# Mutating a Nanobody Against a Streptomyces DUF2218 Protein

The target is a DUF2218 domain-containing protein from Streptomyces.

Target sequence: MTSRSRARVATDRPQRYAKQLAAHLGRRIETTWDEETGHGRLIFPDGIGTMTAQPGALLLTVEGDAQHLAALKDGAARHLVRFGAKDELTVHWQRNPAAAPARLHPGLHSCDEPTQRTRA

Starting nanobody: QVQLQESGGGLVQAGGSLRLSCAASGSTISGYNMGWYRQAPGKLRELVAAIDYDGWITYADSVKGRFTISRDNAKNTVYLQMNSLKAEDTAVYYCNAQLITRRSYRPYWGQGTQVTVSS

Here is the predicted structure of the unmutated complex.
Amino acid sequence: MTSRSRARVATDRPQRYAKQLAAHLGRRIETTWDEETGHGRLIFPDGIGTMTAQPGALLLTVEGDAQHLAALKDGAARHLVRFGAKDELTVHWQRNPAAAPARLHPGLHSCDEPTQRTRA
Amino acid sequence: QVQLQESGGGLVQAGGSLRLSCAASGSTISGYNMGWYRQAPGKLRELVAAIDYDGWITYADSVKGRFTISRDNAKNTVYLQMNSLKAEDTAVYYCNAQLITRRSYRPYWGQGTQVTVSS
């Protein structure tokens, strides 16, 4: 069964970071970035990532087998957090909700949503 | 291969409503991630709303609460209901279809439909 996760990365520079991520990962995997449409993809060995620019944000998705999903999240997010260290970019992953809202209480550090952040 | 045809654009006064339709042919859309994008002159194309094959919906912050995306797989059609329209919603609106597989990942685009919101 394919599992999906997505994250919204708040930034004033979604195009810049997406292009940089695609270029960096493109050394090892097939990547694309289309500046005209604000859309890109990352073809990992074990799954697929996508990037979509929005005003004020970069939307990320990863999709693959559940057992590989953590590695896909890390592969997509680690470099963004490093690239955006001065902007303090953070990536909060959200699993595909099955049927019911799964919003946890604000004080809980319990979700499937890893927070990745670099320190400069 | 998917072909997409948008309709329902036009001129509307601020505060008004329009419903866009995107009719697909060449393949069923049931496995596709469908979306609406828009592009104003001199700006990059931006996501407005998406509805994935599994029903996961995403909206741009600027349209949340005003726009509603839906899909009707039996009619092979995706809709965008646009309420409380504002001048900044003026753009060409494009339907988009993406099949998520490792082997085949090519976005398909419609030709676009103009939406113009006057004050």
């Amino acid at each position: 069964m394919t599992s999906r996760s997505r994250a919204r990365v708040a930034t004033d520079r979604p195009q810049r970071y997406a292009k940089q991520l695609a270029a960096h990962l493109g050394r090892r995997i097939e990547t694309t970035w289309d500046e005209e449409t604000g859309h890109g993809r990352l073809i990992f060995p074990d799954g697929i990532g996508t990037m979509t620019a929005q005003p004020g944000a970069l939307l990320l998705t990863v999709e693959g087998d559940a057992q590989h999903l953590a590695a896909l999240k890390d592969g997509a997010a680690r470099h963004l957090v490093r690239f955006g260290a001065k902007d303090e970019l953070t990536v909060h992953w959200q699993r595909n909700p099955a049927a019911a809202p799964a919003r946890l209480h604000p004080g809980l550090h319990s979700c499937d949503e890893p927070t990745q952040r670099t320190r400069a | 291969q998917v072909q997409l045809q948008e309709s329902g654009g036009g001129l509307v006064q601020a505060g008004g409503s329009l419903r866009l339709s995107c009719a697909a042919s060449g393949s069923t859309i049931s496995g596709y991630n469908m979306g609406w994008y828009r592009q104003a002159p001199g700006k990059l194309r931006e996501l407005v709303a998406a509805i994935d094959y599994d029903g996961w919906i995403t909206y741009a912050d600027s349209v949340k609460g005003r726009f509603t995306i839906s899909r009707d797989n039996a009619k092979n059609t995706v809709y965008l209901q646009m309420n409380s329209l504002k001048a900044e919603d003026t753009a060409v609106y494009y339907c988009n279809a993406q099949l998520i597989t490792r082997r085949s990942y090519r976005p398909y685009w419609g030709q676009g439909t103009q939406v113009t919101v006057s004050s």

All structures and binding outcomes here come from computation, not measurement.

## 1. W56Y and I57T

Q: In the binder's CDR2 loop, Trp56 rests against target Arg4, Arg6, Arg95, Asn96 and Pro97, while the backbone of Ile57 hydrogen-bonds to target Arg6. Is binding tighter or looser after W56Y and I57T?

A: Tighter, by prediction, and this mutant becomes the baseline. Tyr56 keeps only target Arg6, and Thr57 has no lasting contact. The binder shifts, gaining a hydrogen bond from Tyr53 to target Arg4 and a salt bridge from Asp54 to target Arg6. Its Thr58 trades a hydrogen bond to target Arg6 for packing on Leu59, and its Arg102 stops packing against target Pro45 and Ile48. The smaller ring may let CDR2 settle better around the arginines, though neither mutation is tested alone.

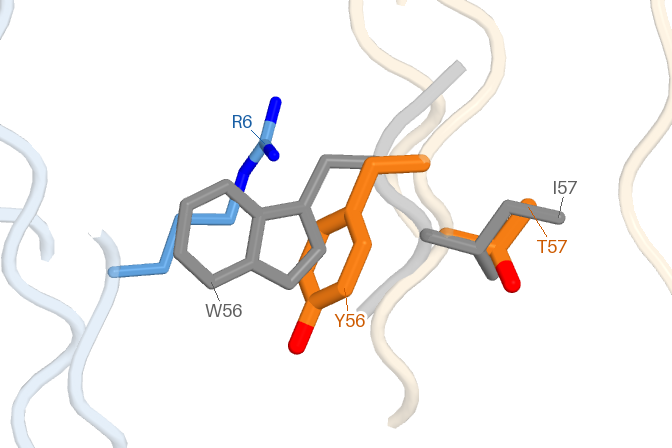
W56Y and I57T near target Arg6, with the old binder laid onto the new pose, old side chains in gray, new ones in orange and target residues in blue. Dashes in these pictures mark polar contacts in a single prediction; a bond that most other predictions lack is treated as absent in the text.

## 2. T58S, S104E and P107A

Q: Binder Thr58 lies against target Leu59. In the binder's CDR3, Ser104 grazes target Arg41 and Pro107 has no regular partner. How do T58S, S104E and P107A affect affinity?

A: Predicted affinity increases, and all three join the baseline. The binder repositions, but Ser58 only brushes target Gln54 and Leu59, Glu104 only brushes target Arg41, and Ala107 makes no lasting contact. A negative charge near that arginine might help, but the contacts do not explain the gain.

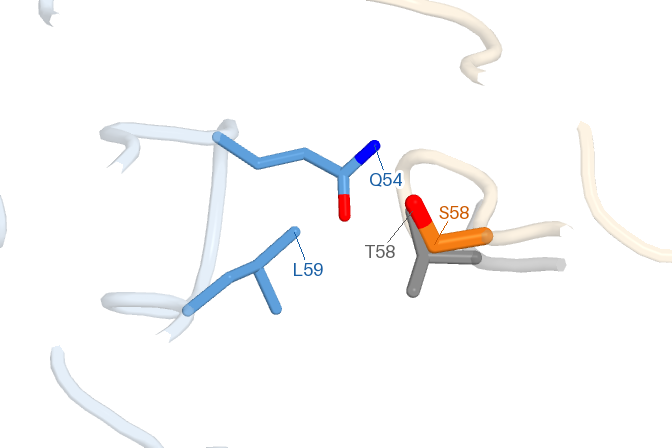
T58S beside target Gln54 and Leu59.

## 3. Y105K

Q: The binder's CDR3 residue Tyr105 leans on target Arg41. With Y105K, does the binder become less sticky?

A: Yes, it is predicted to be far less sticky, so Tyr105 stays. No reliable bound arrangement emerges. Lysine removes an aromatic surface and brings a positive charge toward an arginine, and either change could be responsible.

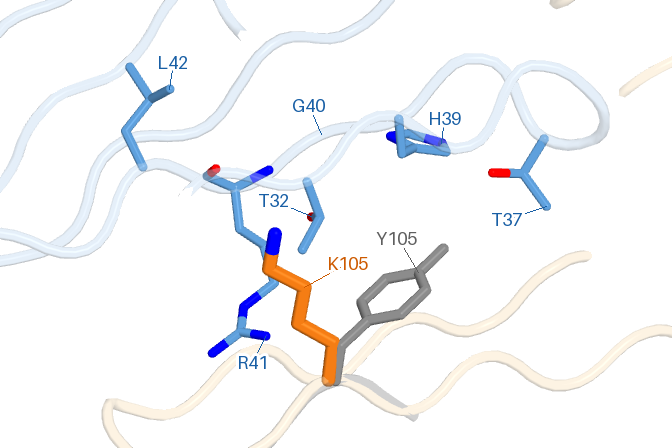
Y105K laid onto the baseline pose, near target Thr32, Thr37, His39 and Arg41.

## 4. Y53K and Y59T

Q: In CDR2, binder Tyr53 hydrogen-bonds to target Arg4 and Glu63 and also lies against that arginine. Binder Tyr59 just reaches target Gln54. Would swapping in Y53K and Y59T be an upgrade?

A: No, a large predicted downgrade, and both are dropped. The mutant cannot be placed on the target with confidence. Losing Tyr53's link between oppositely charged target residues is the likelier cause, although Y59T may contribute.

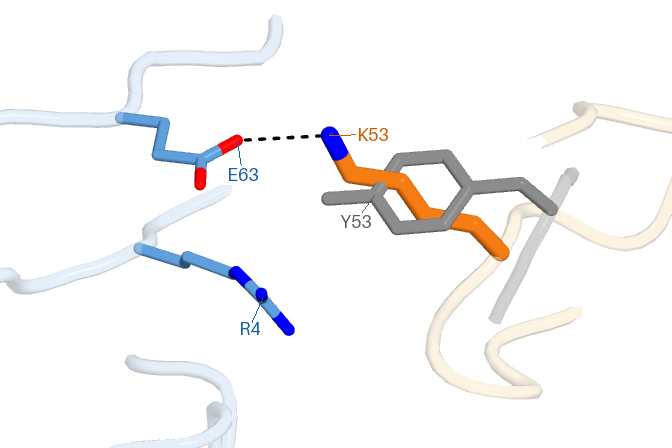
Y53K with target Arg4 and Glu63.

## 5. Y56Q, Y59A and I100V

Q: Binder Tyr56 rests on target Arg6, Tyr59 skims target Gln54, and CDR3's Ile100 nestles against target Arg41, Ile48 and Thr50. Tighter or looser after Y56Q, Y59A and I100V?

A: Much looser in the prediction, with no convincing complex, so the baseline stands. Each mutation shrinks a side chain, which suggests lost packing, but their effects cannot be separated.

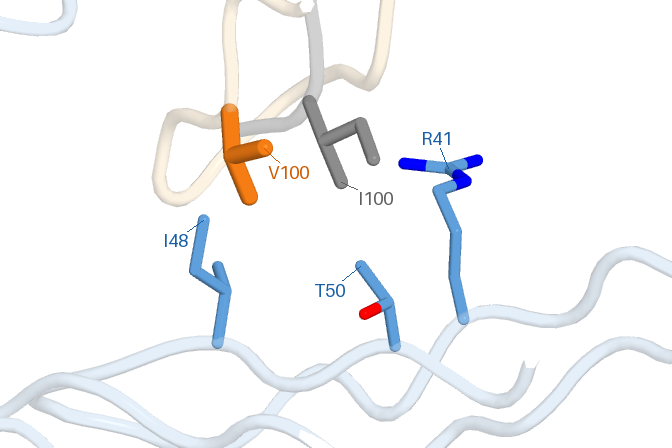
I100V among target Arg41, Ile48 and Thr50.

## 6. Y53R

Q: Binder Tyr53 links target Arg4 and Glu63 through hydrogen bonds. What does Y53R alone do to affinity?

A: Computed affinity falls steeply, and the mutation is discarded. The bound position becomes uncertain. Arginine could in principle pair with target Glu63, but it probably cannot reproduce the placement of tyrosine's hydroxyl, and target Arg4 may repel it.

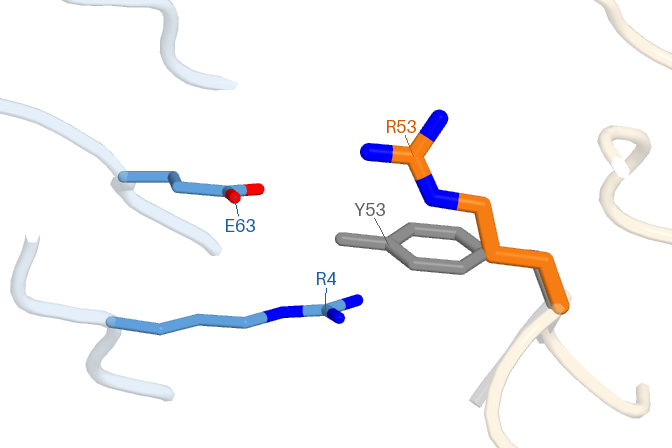
Y53R laid onto the baseline pose, beside target Arg4 and Glu63.

## 7. N96Y and R102K

Q: In the binder's CDR3, Asn96 has no stable target contact. Binder Arg102 hydrogen-bonds through its backbone to target Arg41, bonds to the backbone of target Phe44 and Gly47, and lies against target Ile43 and Gly47. Do N96Y and R102K make the binder less sticky?

A: Yes, far less sticky as modelled, and neither is kept. No dependable complex forms. Lysine preserves the charge but lacks arginine's flat, branched hydrogen-bonding group, which may be what suits the target backbone. The bulky Tyr96 could also disturb the binder's own loop.

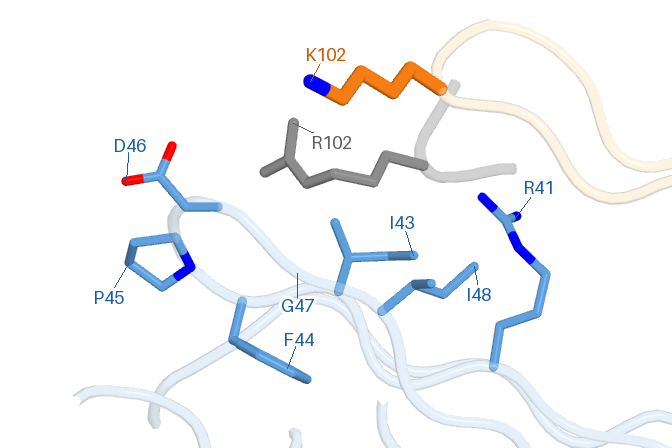
R102K laid onto the baseline pose, near target Arg41, Ile43, Phe44 and Gly47.

## 8. S58W and Y59W

Q: Binder Ser58 lightly touches target Gln54 and Leu59, and its neighbour Tyr59 grazes the same glutamine. Suppose S58W and Y59W go in: is that an upgrade?

A: No, a severe downgrade is predicted, and the baseline is unchanged. The mutant finds no clear seat on the target. Light contact need not mean spare room, and adjacent tryptophans may crowd the interface or distort CDR2.

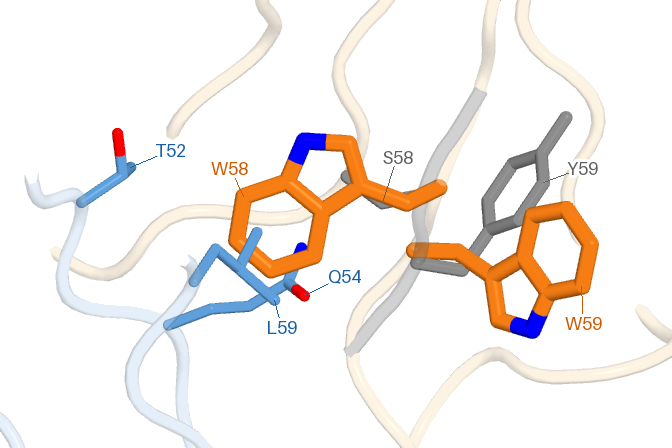
S58W and Y59W laid onto the baseline pose, by target Thr52, Gln54 and Leu59.

## 9. R102Y

Q: Binder Arg102 engages target Arg41, Ile43 and the backbone of Phe44 and Gly47. Is binding tighter or looser with R102Y?

A: Far looser by computation, so arginine remains. There is no trustworthy pose to inspect, but this single mutation shows that the position matters. Tyrosine presumably cannot replace the hydrogen bonds that arginine offers to backbone carbonyls.

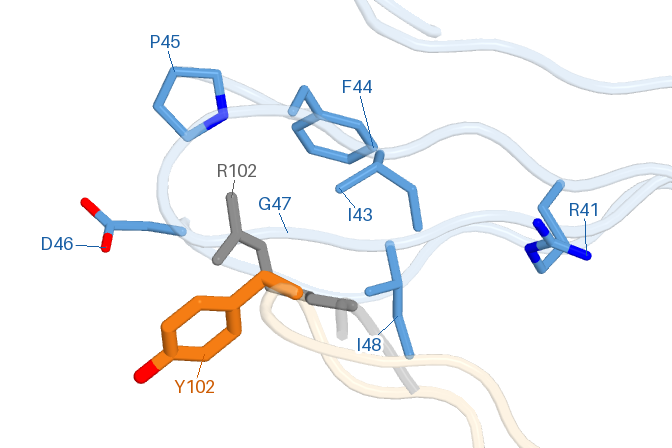
R102Y with target Arg41 and the stretch from Ile43 to Ile48.

## 10. D54G and G55E

Q: In CDR2, binder Asp54 forms salt bridges with target Arg4 and Arg6 and a hydrogen bond with target Asn96. Binder Gly55 has no consistent contact. How does affinity respond to D54G and G55E?

A: Expected affinity drops sharply, the docking is unresolved, and the pair is set aside. Moving the acid along by one residue probably takes it away from the arginines. Replacing the flexible Gly55 may also strain the loop.

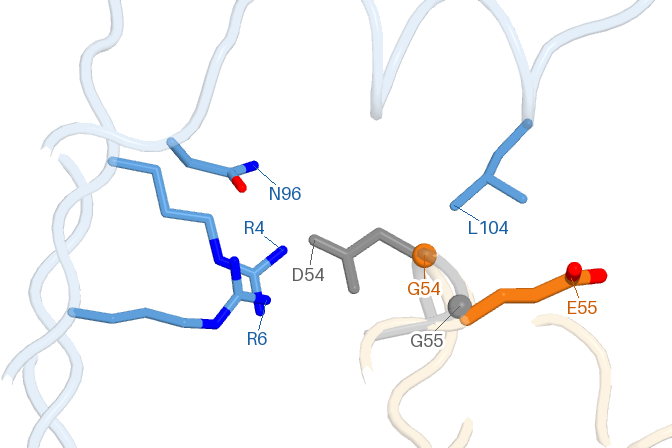
D54G and G55E laid onto the baseline pose, near target Arg4, Arg6 and Asn96.

## 11. S58G, Y59K and T101Y

Q: Binder Ser58 and Tyr59 both skim target Gln54, and the serine also grazes target Leu59. The backbone of binder Thr101 hydrogen-bonds to target Arg41. Is the binder less sticky with S58G, Y59K and T101Y?

A: Yes, much less sticky in the prediction, and none carries forward. No credible binding geometry appears. The old contacts, being faint or made through backbone, do not explain a loss this large.

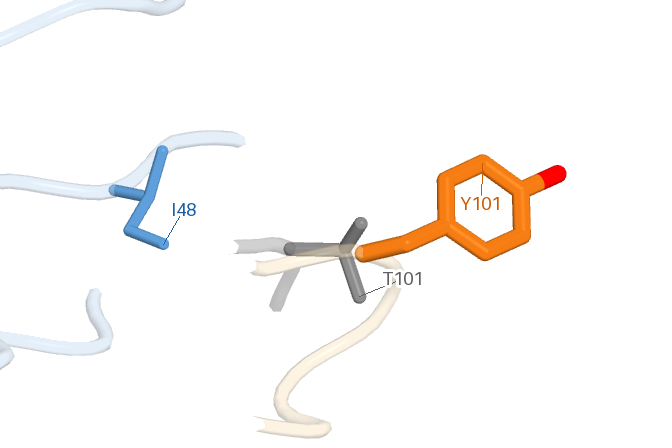
T101Y laid onto the baseline pose, next to target Ile48.

## 12. Y56W, S58D and Q98Y

Q: Binder Tyr56 sits against target Arg6, Ser58 brushes target Gln54 and Leu59, and CDR3's Gln98 both touches and hydrogen-bonds to target His39. Would Y56W, S58D and Q98Y upgrade binding?

A: No, they are a major computed downgrade, and the baseline holds. The mutant's placement is unreliable. Larger side chains at binder positions 56 and 98 may not fit, and Asp58 would put a charge near a target leucine, but no single cause is isolated.

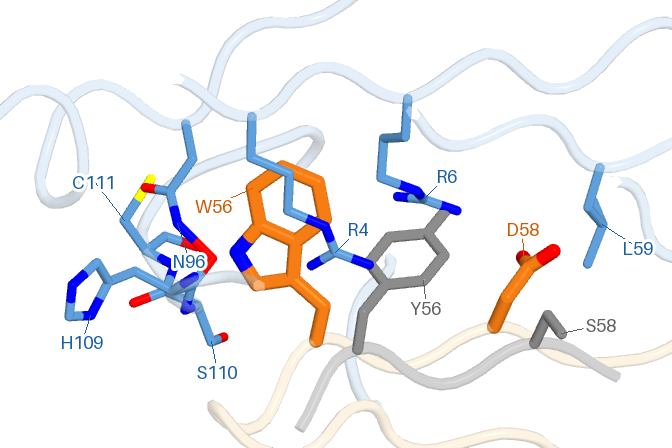
Y56W and S58D with target Arg4, Arg6, Leu59 and Asn96.

## 13. D54E and E104Y

Q: Binder Asp54 pairs with target Arg4 and Arg6 and bonds to target Asn96, while binder Glu104 hardly reaches target Arg41. Tighter or looser after D54E and E104Y?

A: Far looser as modelled, with no settled pose, so both are rejected. Glutamate keeps the charge at position 54, but its extra length may misalign the salt bridges. Removing the acid near target Arg41 could matter as well.

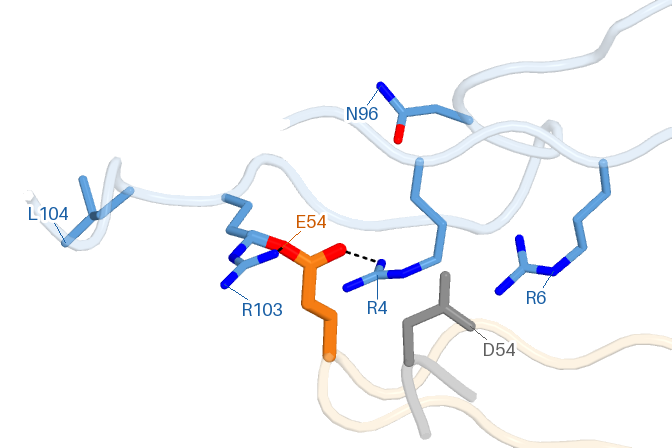
D54E facing target Arg4, Arg6 and Asn96.

## 14. Y53F

Q: Binder Tyr53 lies against target Arg4 and hydrogen-bonds to it and to target Glu63. What is the effect on affinity of Y53F, which removes only the hydroxyl?

A: Predicted affinity decreases greatly, and tyrosine is retained. Even with the ring intact, no well-defined complex results. Together with the lysine and arginine mutants, this points to a precisely placed hydroxyl, able both to donate and to accept hydrogen bonds.

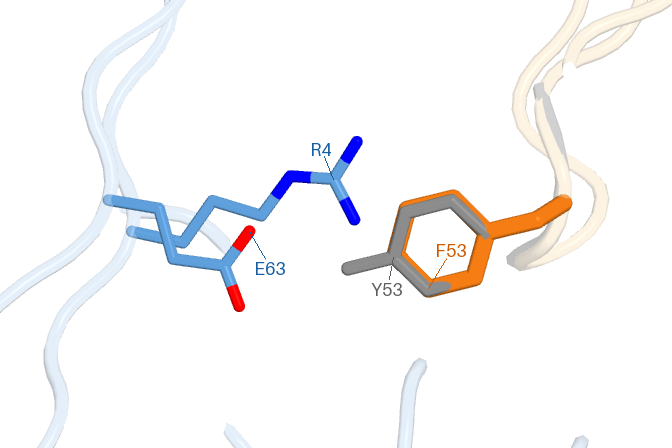
Y53F laid onto the baseline pose, with target Arg4 and Glu63.

## 15. Q98V

Q: Binder Gln98 presses against target His39 and hydrogen-bonds to it. With Q98V, does the binder become less sticky?

A: No, it is predicted to become far stickier, and this mutant is the new baseline. Val98 still rests on target His39, without the hydrogen bond. The binder shifts so that its framework Tyr37 meets target Thr37, and its Tyr105 gains packing with target Thr32 and a hydrogen bond to target Asp34. Its Arg102 loses packing against target Gly47. Compact, nonpolar valine probably lets the surrounding residues fit more closely, outweighing the lost bond.

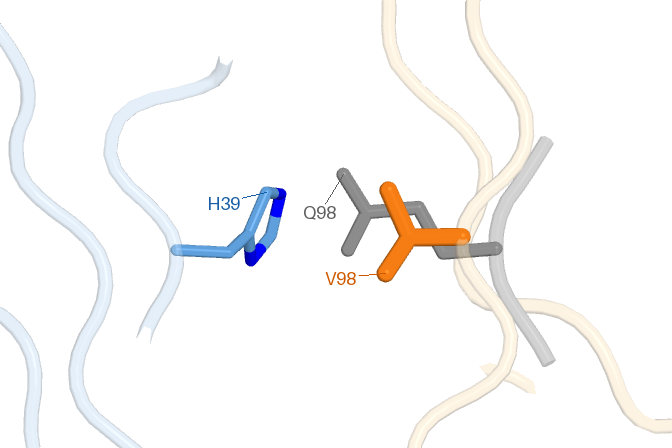
Q98V beside target His39.

## 16. Y56F and Y59M

Q: Binder Tyr56 leans on target Arg6, and binder Tyr59 grazes target Gln54. Suppose Y56F and Y59M are swapped in: would that be an upgrade?

A: No, a large downgrade in modelled binding, and neither is adopted. Phe56 lies against target Leu59 instead of Arg6, and Met59 has no lasting contact. As the binder moves, its Ser58 gains a hydrogen bond to target Gln54 and its Glu46 leaves target Pro55. A less polar ring may favor the leucine and draw CDR2 out of position, though Y59M could share the blame.

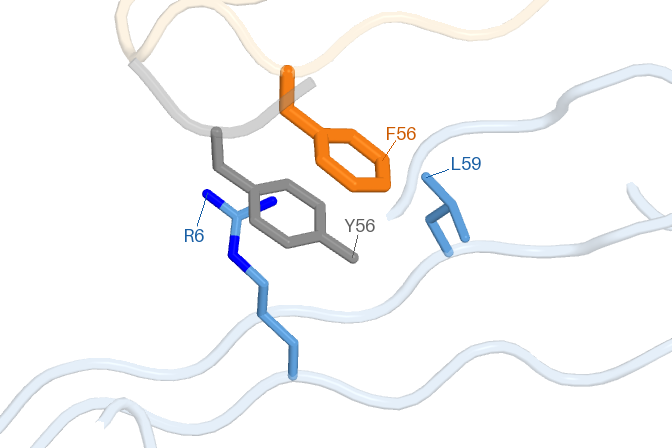
Y56F with target Arg6 and Leu59.

## 17. Y105L

Q: Binder Tyr105 now sits against target Thr32, Asp34 and His39 and hydrogen-bonds to target Asp34 and Thr37. Is binding tighter or looser after Y105L?

A: Much looser, by prediction, so Tyr105 stays. Leu105 retains only target His39. In the shifted pose, binder Tyr56 gains target Leu59 and binder Ser58 bonds to target Gln54. However, binder Tyr37, Glu46 and Asp61 lose contacts with target Thr37, Pro55 and Arg8, respectively. Tyrosine's ring and hydroxyl, which leucine and lysine both lack, seem to hold the wider interface in place.

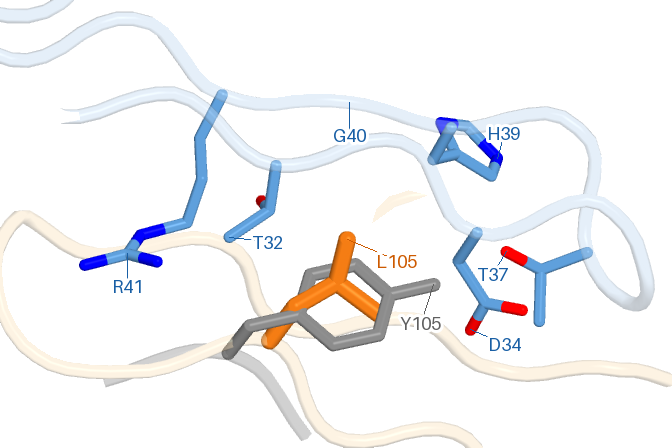
Y105L among target Thr32, Asp34, Thr37 and His39.

## The overall best design

The best design is mutant 15, which carries W56Y, I57T, T58S, Q98V, S104E and P107A. It has a confidently modelled interface and is predicted to bind far better than the starting nanobody.

Final sequence: QVQLQESGGGLVQAGGSLRLSCAASGSTISGYNMGWYRQAPGKLRELVAAIDYDGYTSYADSVKGRFTISRDNAKNTVYLQMNSLKAEDTAVYYCNAVLITRREYRAYWGQGTQVTVSS

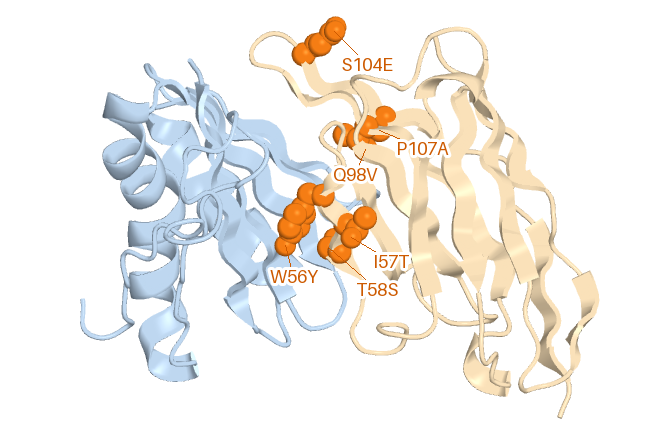
The whole final complex, with the target in pale blue, the binder in pale orange and side chains that differ from the start as orange spheres.

## What this target wants from a binder

In CDR2, the predictions favor acids and tyrosines facing the target's strand arginines. Binder Asp52 pairs with target Arg6, Asp54 with target Arg4 and Arg6, and Tyr56 rests on target Arg6. The clearest requirement is binder Tyr53, whose hydroxyl appears to link target Arg4 and Glu63.

In CDR3, they favor a compact nonpolar Val98 against target His39, with binder Ile100 covering target His39, Arg41 and Thr50. The backbone of binder Thr101 and Arg102 holds target Arg41, while Arg102 also bonds to the backbone of target Phe44 and Gly47. Binder Tyr105 supplies aromatic packing and hydrogen bonds to target Asp34 and Thr37. The framework adds support, including binder Tyr37 and Trp109 on target Thr37, Glu46 on target Pro55, and Asp61 paired with target Arg8.

The predictions disfavor replacing binder Tyr53, Arg102 or Tyr105, and placing new positive charges beside the target's arginines. Every mutant altering binder Asp54 or Tyr59 also fares far worse, though always alongside other mutations, so those warnings are less certain.